Learning from mutations in a nanobody against the toxin RelE

The target is the addiction module toxin RelE from Methanosphaera, and the binder is a nanobody.

Target sequence: MTYEVTMEKDLDKKLEEIQSVNFKEYTLFTKKVEQIQNYAPIMKNHRIHFNTFEKPLQDFKWVEVNDKILVFKLDTIKQEIHLCEYLPQEEVFE
Starting nanobody sequence: DVQLVESGGGLVQPGGSLRLSCAASESYLRGKAAAWYRQGPGEQRELVAVIFVSGFAIYADSVKGRFTISRDNAKNMVYLLMSNLRPEDTAVYYCNRYRGGPWGQGTQVTVSS

Predicted starting complex, target first:
Amino acid sequence: MTYEVTMEKDLDKKLEEIQSVNFKEYTLFTKKVEQIQNYAPIMKNHRIHFNTFEKPLQDFKWVEVNDKILVFKLDTIKQEIHLCEYLPQEEVFE
Amino acid sequence: DVQLVESGGGLVQPGGSLRLSCAASESYLRGKAAAWYRQGPGEQRELVAVIFVSGFAIYADSVKGRFTISRDNAKNMVYLLMSNLRPEDTAVYYCNRYRGGPWGQGTQVTVSS
């Protein structure tokens, strides 16, 4: 079952700009989102784990894409993925 | 030489409010996610909130809805607006980059009747 994807309004605007000026980056971003959608329903059965922020922020997860990180929340009960932020890795992790 | 100066702490009654400020040397927070941490008596320092350069913020569940982190990138300042304070919020509050160091001296917040 495919998870529903929503996103922060400002992220949506950022992605529109990326789509217009760097289509390759946009394509890799959408492929990563599709991977998250495919992994979410089966991750317990296949020992698949997303990176999580440390306690007490463990509800937020992140993955690497395009030398950046995509921050998101995953609701396995409602089967929803909410995309929060997409930014260079050095802005967050040194 | 990195300098972090926290201010705005004090003694307040339960239900009160405080606004903490963090000043950092010119470039330390530029382009970096910033955070507030706190350390209660005999406890380890814990993350309270993170704010990204974009202004998107993440909060610990214990402060969500009561605290607001904000930043002024032009002034290289980070703030923590604390509302509806509780005794368990008593701690020394520190600002930094998310997962950064070194540390400032912090600012003491004491919530007591």

All structures here are modelled, and every effect on binding described below comes from a computed score of the interface, not from an experiment.

Round 1 makes two changes in the nanobody's second CDR, F56P + I58F. (Residue numbers simply count along each chain as shown, not by an antibody scheme.) In the starting design, the binder's Phe56 rests against the target's Glu8, Phe60 and Cys84, while its Ile58 sits against the target's Leu57 and Phe60. What happens when the aromatic ring moves from position 56 to position 58, with a proline left behind?

Result: The pair is predicted to be strongly damaging, and the starting design stays the reference. The model finds no placement it trusts, so no new contacts can be read. Proline offers much less surface than phenylalanine, which may be part of the cause, but the two mutations came together and neither can be blamed alone.

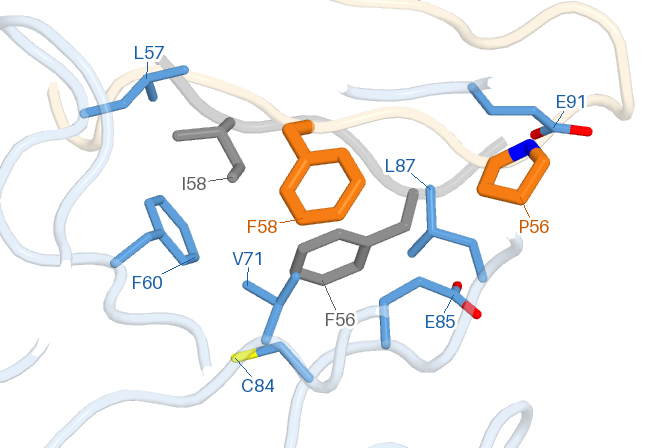
Close-up of I58F and F56P near the target's Leu57, Phe60, Cys84 and Glu85, with the old side chains in gray, the new ones in orange and the target's residues in blue. Dashes in these pictures mark polar contacts in a single prediction; some don't hold up in repeat predictions, and the text doesn't count them.

Round 2 turns to the first CDR with R30S. Arg30 carries a positive charge but has no lasting contact with the target. Does replacing it with a small, neutral serine matter?

Result: The mutation is predicted to be neutral, and the reference is unchanged. Ser30 has no lasting contact either. Probably little changes because there was no contact here to lose.

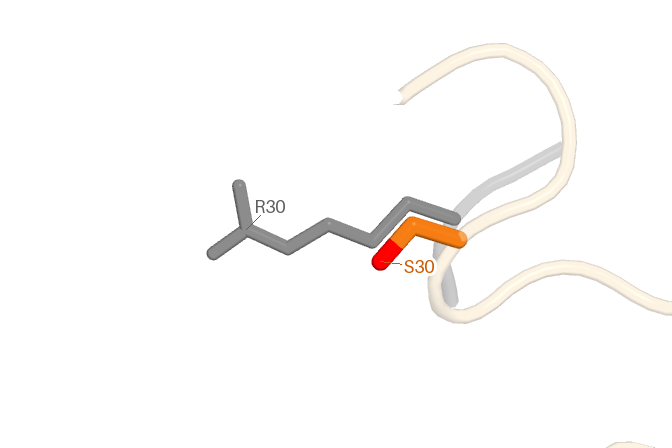
Close-up of R30S, where no target residue is close enough to be drawn.

Round 3 tries Y59F in the second CDR. The binder's Tyr59 only grazes the target's Leu57. Phenylalanine keeps the ring and drops the hydroxyl. Is that hydroxyl needed?

Result: Y59F is predicted to be tolerated, ranking about level with the reference, which stays in place. Phe59 grazes Leu57 just as tyrosine did, so the hydroxyl seems to contribute little here.

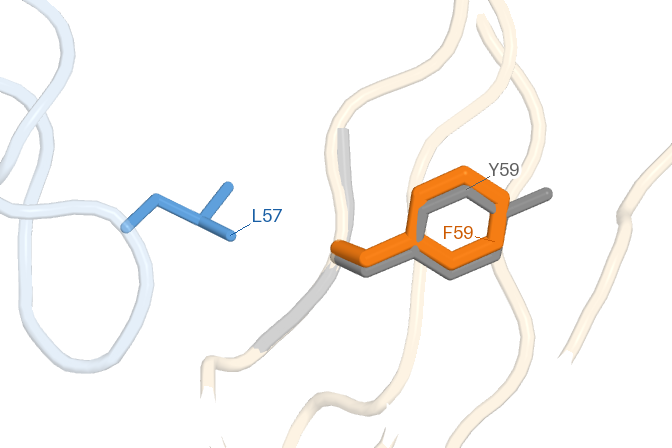
Close-up of Y59F beside the target's Leu57.

Round 4 returns to position 56, this time alone, with F56Y. Phe56 touches the target's Glu8, Phe60 and Cys84. Tyrosine keeps the aromatic ring and adds a hydroxyl. How does this spot respond to a little polarity?

Result: F56Y ranks higher and becomes the new reference. Tyr56 keeps its contacts with Glu8 and Cys84, though the one with Phe60 is no longer seen. Elsewhere, the binder's Ala33 now meets the target's Val92, and Phe52 and Ile58 both reach Phe53. A plausible reason is that tyrosine's partly polar character suits a site that mixes a charged residue with less polar ones.

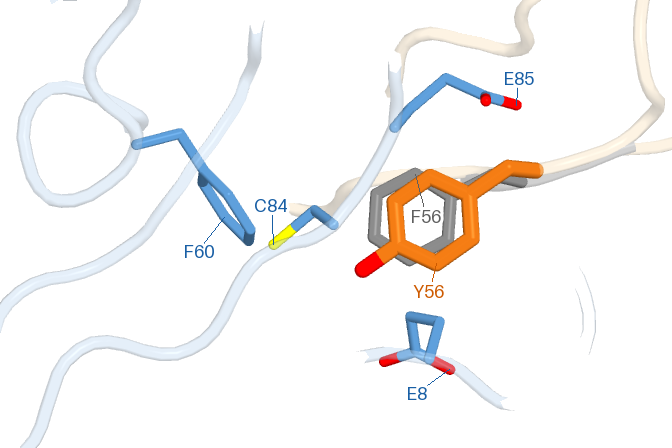
Close-up of F56Y with the target's Glu8, Phe60, Cys84 and Glu85.

Round 5 tests V53S in the second CDR. The binder's Val53 lies against the target's Glu91. Serine is smaller and polar, and could hydrogen-bond to that acid. Is this a good exchange?

Result: V53S ranks lower, so Val53 stays. The hydrogen bonds do appear in the model, from both the backbone and the side chain of Ser53 to Glu91. Even so, contacts elsewhere disappear, between Ala33 and the target's Val92 and between Tyr98 and the target's Phe93. The likely lesson is that the new hydrogen bonds do not repay the lost hydrophobic bulk.

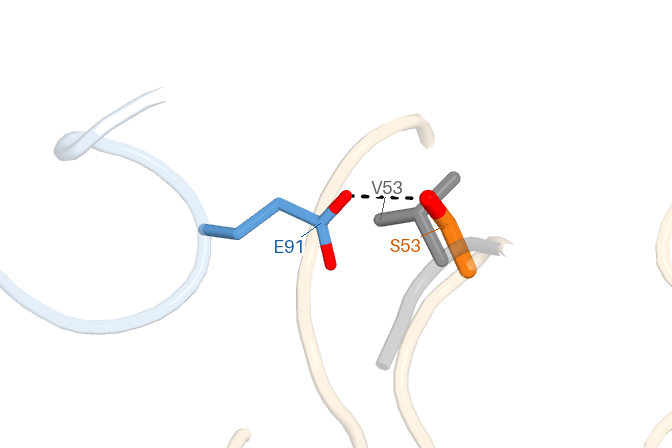
Close-up of V53S beside the target's Glu91.

Round 6 goes back to position 59 with Y59L. In the current reference, Tyr59 lightly brushes the target's Leu57 and Phe60. Can a greasy side chain without a ring do the same job?

Result: No real difference is predicted; the mutation is neutral and is not carried forward. Leu59 brushes the same two residues, while Ala33 loses its contact with Val92. With so light a contact, the ring itself is probably not essential.

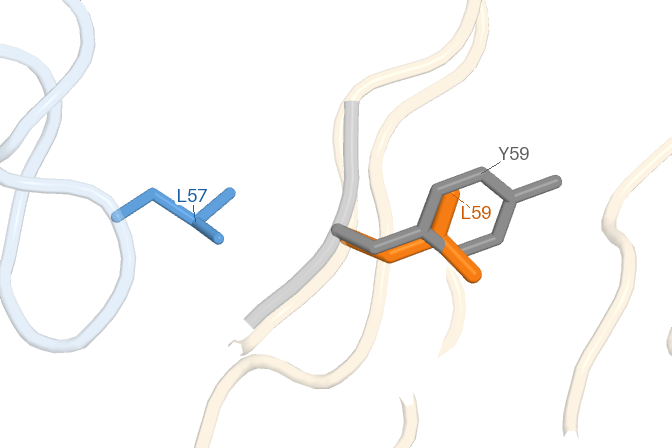
Close-up of Y59L beside the target's Leu57.

Round 7 examines S54T, also in the second CDR. The binder's Ser54 hydrogen-bonds to the target's Glu85. Threonine keeps the hydroxyl and adds a methyl group. Does the extra group help, hinder or do nothing?

Result: The mutation is predicted to be tolerated, with a rank about equal to that of the reference, which stays. Thr54 keeps the hydrogen bond and also rests against Glu85, while the contact between Ala33 and Val92 is lost. Keeping the hydroxyl probably explains why the change is accepted.

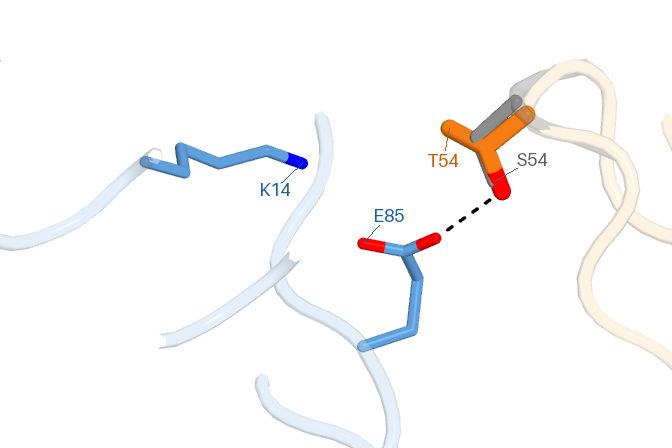
Close-up of S54T with the target's Lys14 and Glu85.

Round 8 makes a bolder change at the same place, S54H. Ser54 still starts with its hydrogen bond to the target's Glu85. Histidine is larger and can also form hydrogen bonds. Can it take over?

Result: S54H is predicted to be highly deleterious, and Ser54 remains. His54 has no lasting contact with the target, so the bond to Glu85 is gone. Phe52 now touches Glu85, and Ala33 loses Val92. Histidine's larger ring may simply not fit where serine and threonine do.

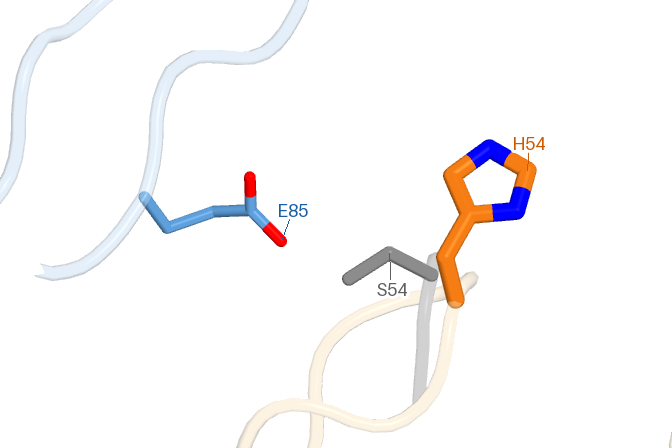
Close-up of S54H beside the target's Glu85.

Round 9 combines R30S + Y59I. Arg30 has no lasting contact, and Tyr59 lightly brushes the target's Leu57 and Phe60. R30S has been tried alone, on the starting design; isoleucine at 59 is new. What do they do together?

Result: The pair is predicted to be advantageous, and both mutations are carried into the new reference. Their own contacts hardly explain it: Ser30 still touches nothing steadily, and Ile59 brushes the same two residues as before. Elsewhere, Tyr56 gains a contact with the target's Glu85, and Ala33 loses Val92. R30S made no difference by itself earlier, but Y59I was never tested alone, so the credit stays shared.

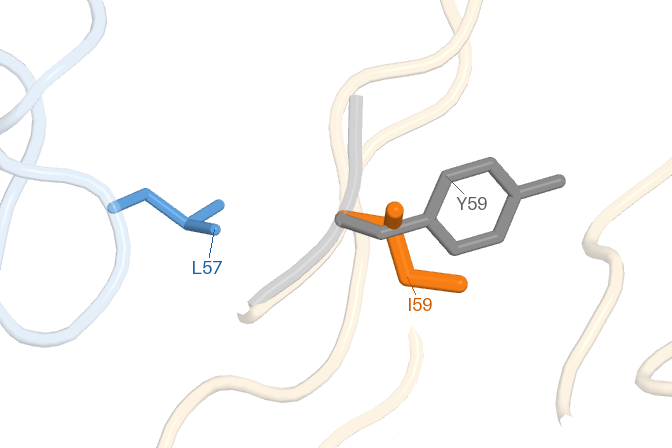
Close-up of Y59I beside the target's Leu57.

Round 10 probes F52L in the second CDR. The binder's Phe52 lies against the target's Phe53, Leu87 and Val92, a hydrophobic group. Leucine is hydrophobic too, but smaller and without a ring. Is greasiness enough?

Result: F52L ranks far lower, and Phe52 stays. Leu52 loses all three of those contacts and touches Glu85 instead. Tyr56 also swaps its contact with Glu85 for one with Phe60. Leucine is probably too small to fill the space the aromatic ring occupied.

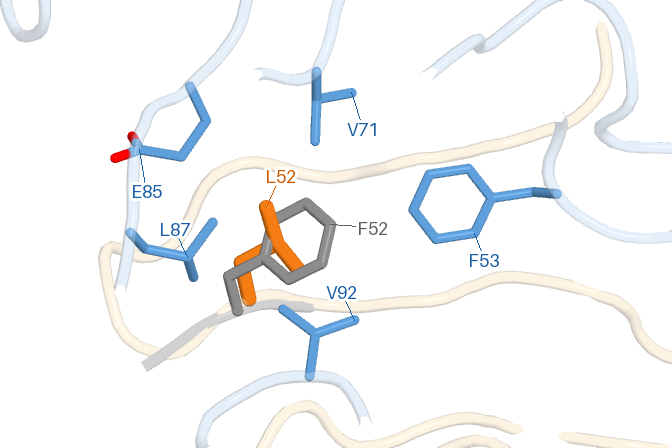
Close-up of F52L with the target's Phe53, Val71, Glu85, Leu87 and Val92.

Round 11 introduces charge with Y56D + I59R. Tyr56 touches the target's Glu8, Cys84 and Glu85; Ile59 brushes Leu57 and Phe60. How do a negative charge at 56 and a positive one at 59 fare?

Result: Together they are predicted to be severely damaging, and neither is kept. The model settles on no reliable placement, so the new contacts are unknown. An aspartate near two target glutamates would be expected to meet repulsion, but the arginine changed at the same time and may share the blame.

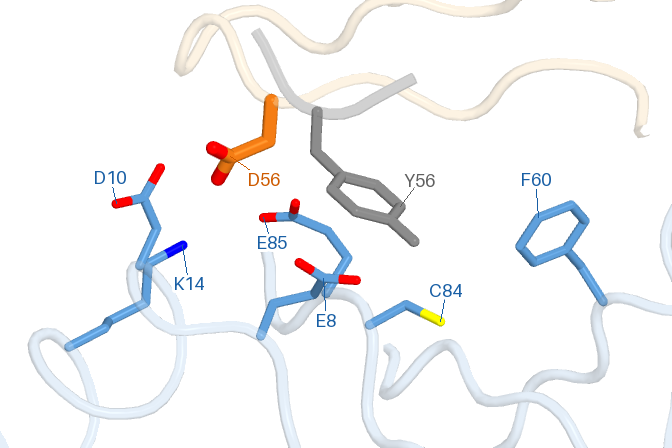
Close-up of Y56D with the target's Glu8, Asp10, Lys14, Phe60, Cys84 and Glu85.

Round 12 pairs V50Y + S54A in the second CDR. Val50 makes only slight contact with the target's Leu57, while Ser54 hydrogen-bonds to Glu85. What follows from adding bulk at 50 and removing the hydroxyl at 54?

Result: The double mutant ranks far lower, and the reference holds. Again the model gives no placement worth reading. Alanine cannot make serine's side-chain hydrogen bond, and tyrosine is much larger than valine; either could be the cause, and this round cannot separate them.

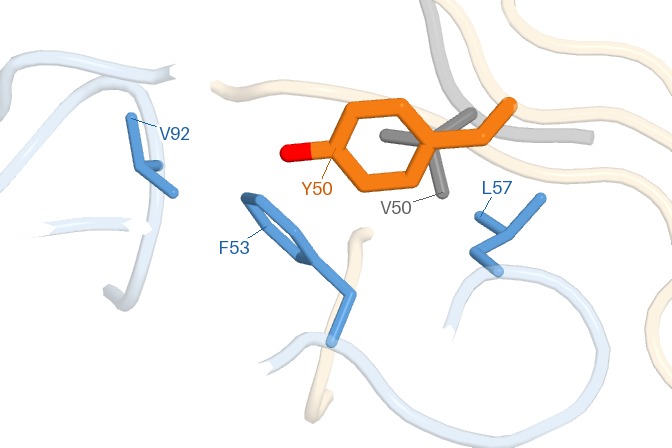
Close-up of V50Y with the target's Phe53, Leu57 and Val92.

Round 13 repeats V53S, now on a reference that carries Ser30 and Ile59. Val53 again lies against the target's Glu91. Does the altered background change the answer?

Result: It does not; V53S is again predicted to be deleterious, and Val53 stays. Ser53 forms the same backbone and side-chain hydrogen bonds to Glu91. Leu47 gains a contact with the target's Glu54, but Tyr98 and Arg99 both lose Phe93. The earlier inference still fits: the hydrophobic side chain seems worth more here than the added hydrogen bonds.

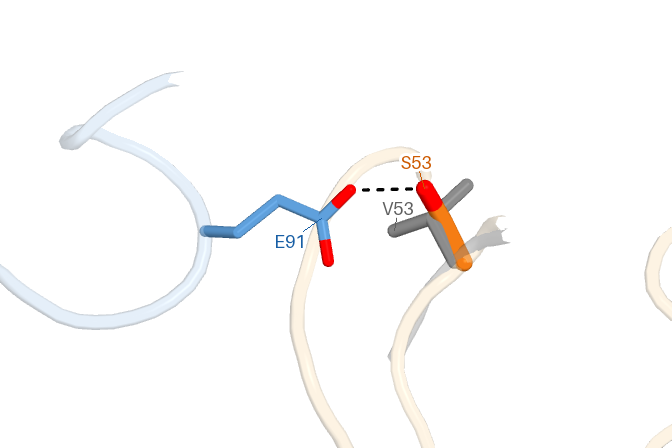
Close-up of V53S, on the newer reference, beside the target's Glu91.

Round 14 joins V50L + Y56M. Val50 has its slight contact with the target's Leu57, and Tyr56 touches Glu8, Cys84 and Glu85. Can two flexible hydrophobic side chains serve as well?

Result: The combination ranks lower and is dropped. Leu50 now meets the target's Phe53, and Met56 keeps Glu8 and Cys84 but loses Glu85. Phe52 gains Val71 and Glu85, while Val53 loses Glu91. Methionine lacks tyrosine's ring and hydroxyl, which may matter, though the effect of V50L is not isolated.

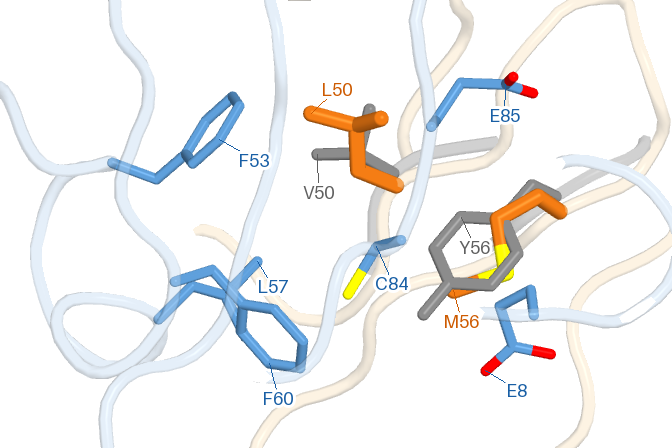
Close-up of Y56M and V50L with the target's Glu8, Phe53, Leu57, Phe60, Cys84 and Glu85.

Round 15 enlarges position 52 with F52W. Phe52 touches the target's Phe53, Leu87 and Val92. If a smaller side chain falls short there, does a larger aromatic one do better?

Result: F52W is predicted to be very damaging, and Phe52 is retained. Trp52 keeps Phe53 and Leu87 and adds Val71, but loses Val92. Further away, Lys32 loses its hydrogen bond to the backbone of the target's Glu90, Ile58 loses Phe53 and Tyr98 loses Val92; only Leu47 gains, touching Pro56. Tryptophan's extra size probably disturbs the surrounding fit.

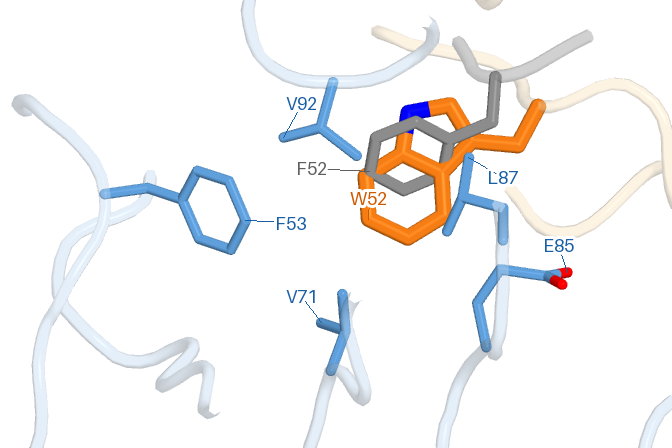
Close-up of F52W with the target's Phe53, Val71, Glu85, Leu87 and Val92.

Round 16 tries I58M in the second CDR. Ile58 sits among the target's Phe53, Leu57 and Phe60. Methionine is also hydrophobic, but longer, unbranched and more flexible. Does that suit this pocket?

Result: I58M is predicted to be beneficial and joins the reference. Met58 keeps all three contacts. Around it, Val50 now rests firmly against Leu57, and Phe52 gains Val71 and Glu85 while giving up Phe53. Methionine's flexibility may let the neighbouring side chains settle better.

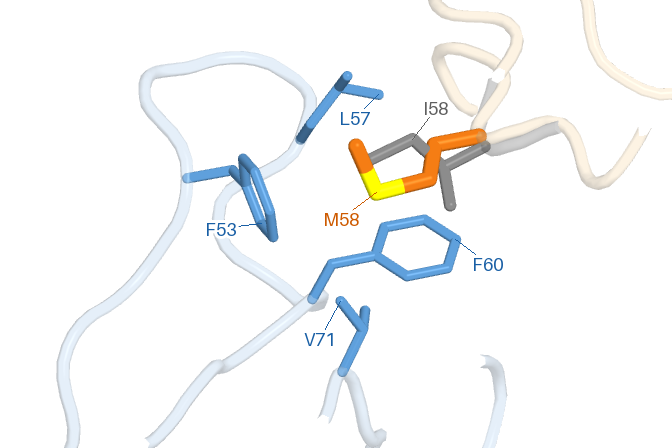
Close-up of I58M with the target's Phe53, Leu57, Phe60 and Val71.

Round 17 combines A33Y + Y56F. In the first CDR, Ala33 shares a backbone-to-backbone hydrogen bond with the target's Glu91. Tyr56 touches Glu8, Phe60, Cys84 and Glu85, and Y56F takes away its hydroxyl again. How do added bulk and lost polarity play out?

Result: The pair ranks far lower, and the reference stands. Tyr33 lies against Glu91 and Val92, but the backbone hydrogen bond is gone. Phe56 loses only Glu85. Elsewhere, Phe52 loses Val92, Val53 loses Glu91, and Tyr98 loses its hydrogen bond to Glu54. The much larger side chain at 33 may push the loops out of place, but the two effects are not separated.

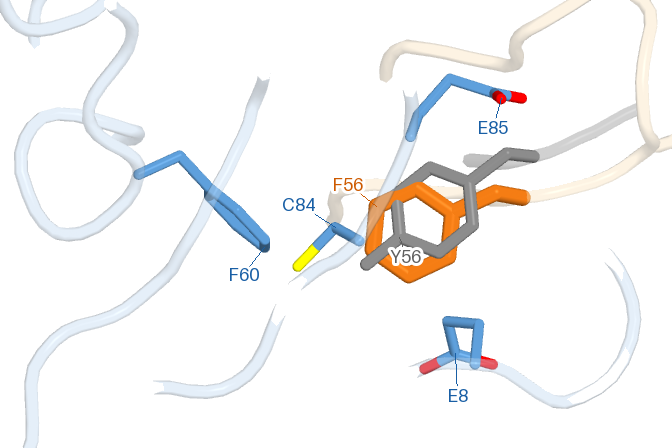
Close-up of Y56F with the target's Glu8, Phe60, Cys84 and Glu85.

The best design overall is therefore the reference from round 16. It carries R30S + F56Y + I58M + Y59I and is predicted to rank far above the starting design.

Best nanobody sequence: DVQLVESGGGLVQPGGSLRLSCAASESYLSGKAAAWYRQGPGEQRELVAVIFVSGYAMIADSVKGRFTISRDNAKNMVYLLMSNLRPEDTAVYYCNRYRGGPWGQGTQVTVSS

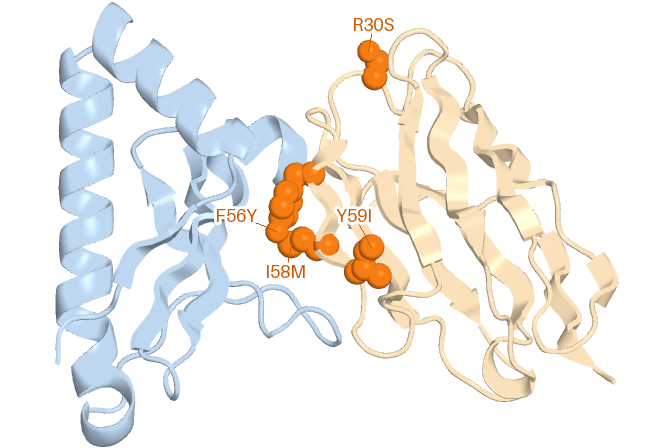
The whole final complex, with the target in pale blue, the binder in pale orange and the side chains that differ from the start as orange spheres.

What does this target want from a binder? The predictions favor a second CDR that is largely hydrophobic, with polar groups in a few chosen places. Position 52 wants phenylalanine: it meets the target's Val71, Glu85, Leu87 and Val92, and both leucine and tryptophan do far worse. Position 53 favors valine over serine, even though serine gains hydrogen bonds to Glu91. Position 54 wants a small side chain with a hydroxyl to bond with Glu85; serine and threonine serve equally, histidine does not, and alanine failed only alongside another change.

Position 56 favors tyrosine, which ranks above phenylalanine in the one direct comparison. Proline, aspartate and methionine all came in losing pairs, so the case against each is weaker, though a negative charge beside Glu8 and Glu85 looks unwise. Position 58 suits a flexible hydrophobic side chain, with methionine ahead of isoleucine. Position 59 touches the target only lightly and accepts several hydrophobic residues, while position 30 appears free to vary. Large residues at 33 and 50 are best treated with caution, since each was tried only in a poor pair.

Some contacts were never tested by mutation but persist in the best model, and seem worth keeping: Lys32 with the backbone of Glu90, Tyr98 with Glu54 and the hydrophobic residues around it, and Arg99, which pairs its positive charge with Glu54. Two untested spots may leave room for improvement, because the binder's Asp61 lies near the target's Asp59 and its Lys64 near Lys73, each setting like charges close together.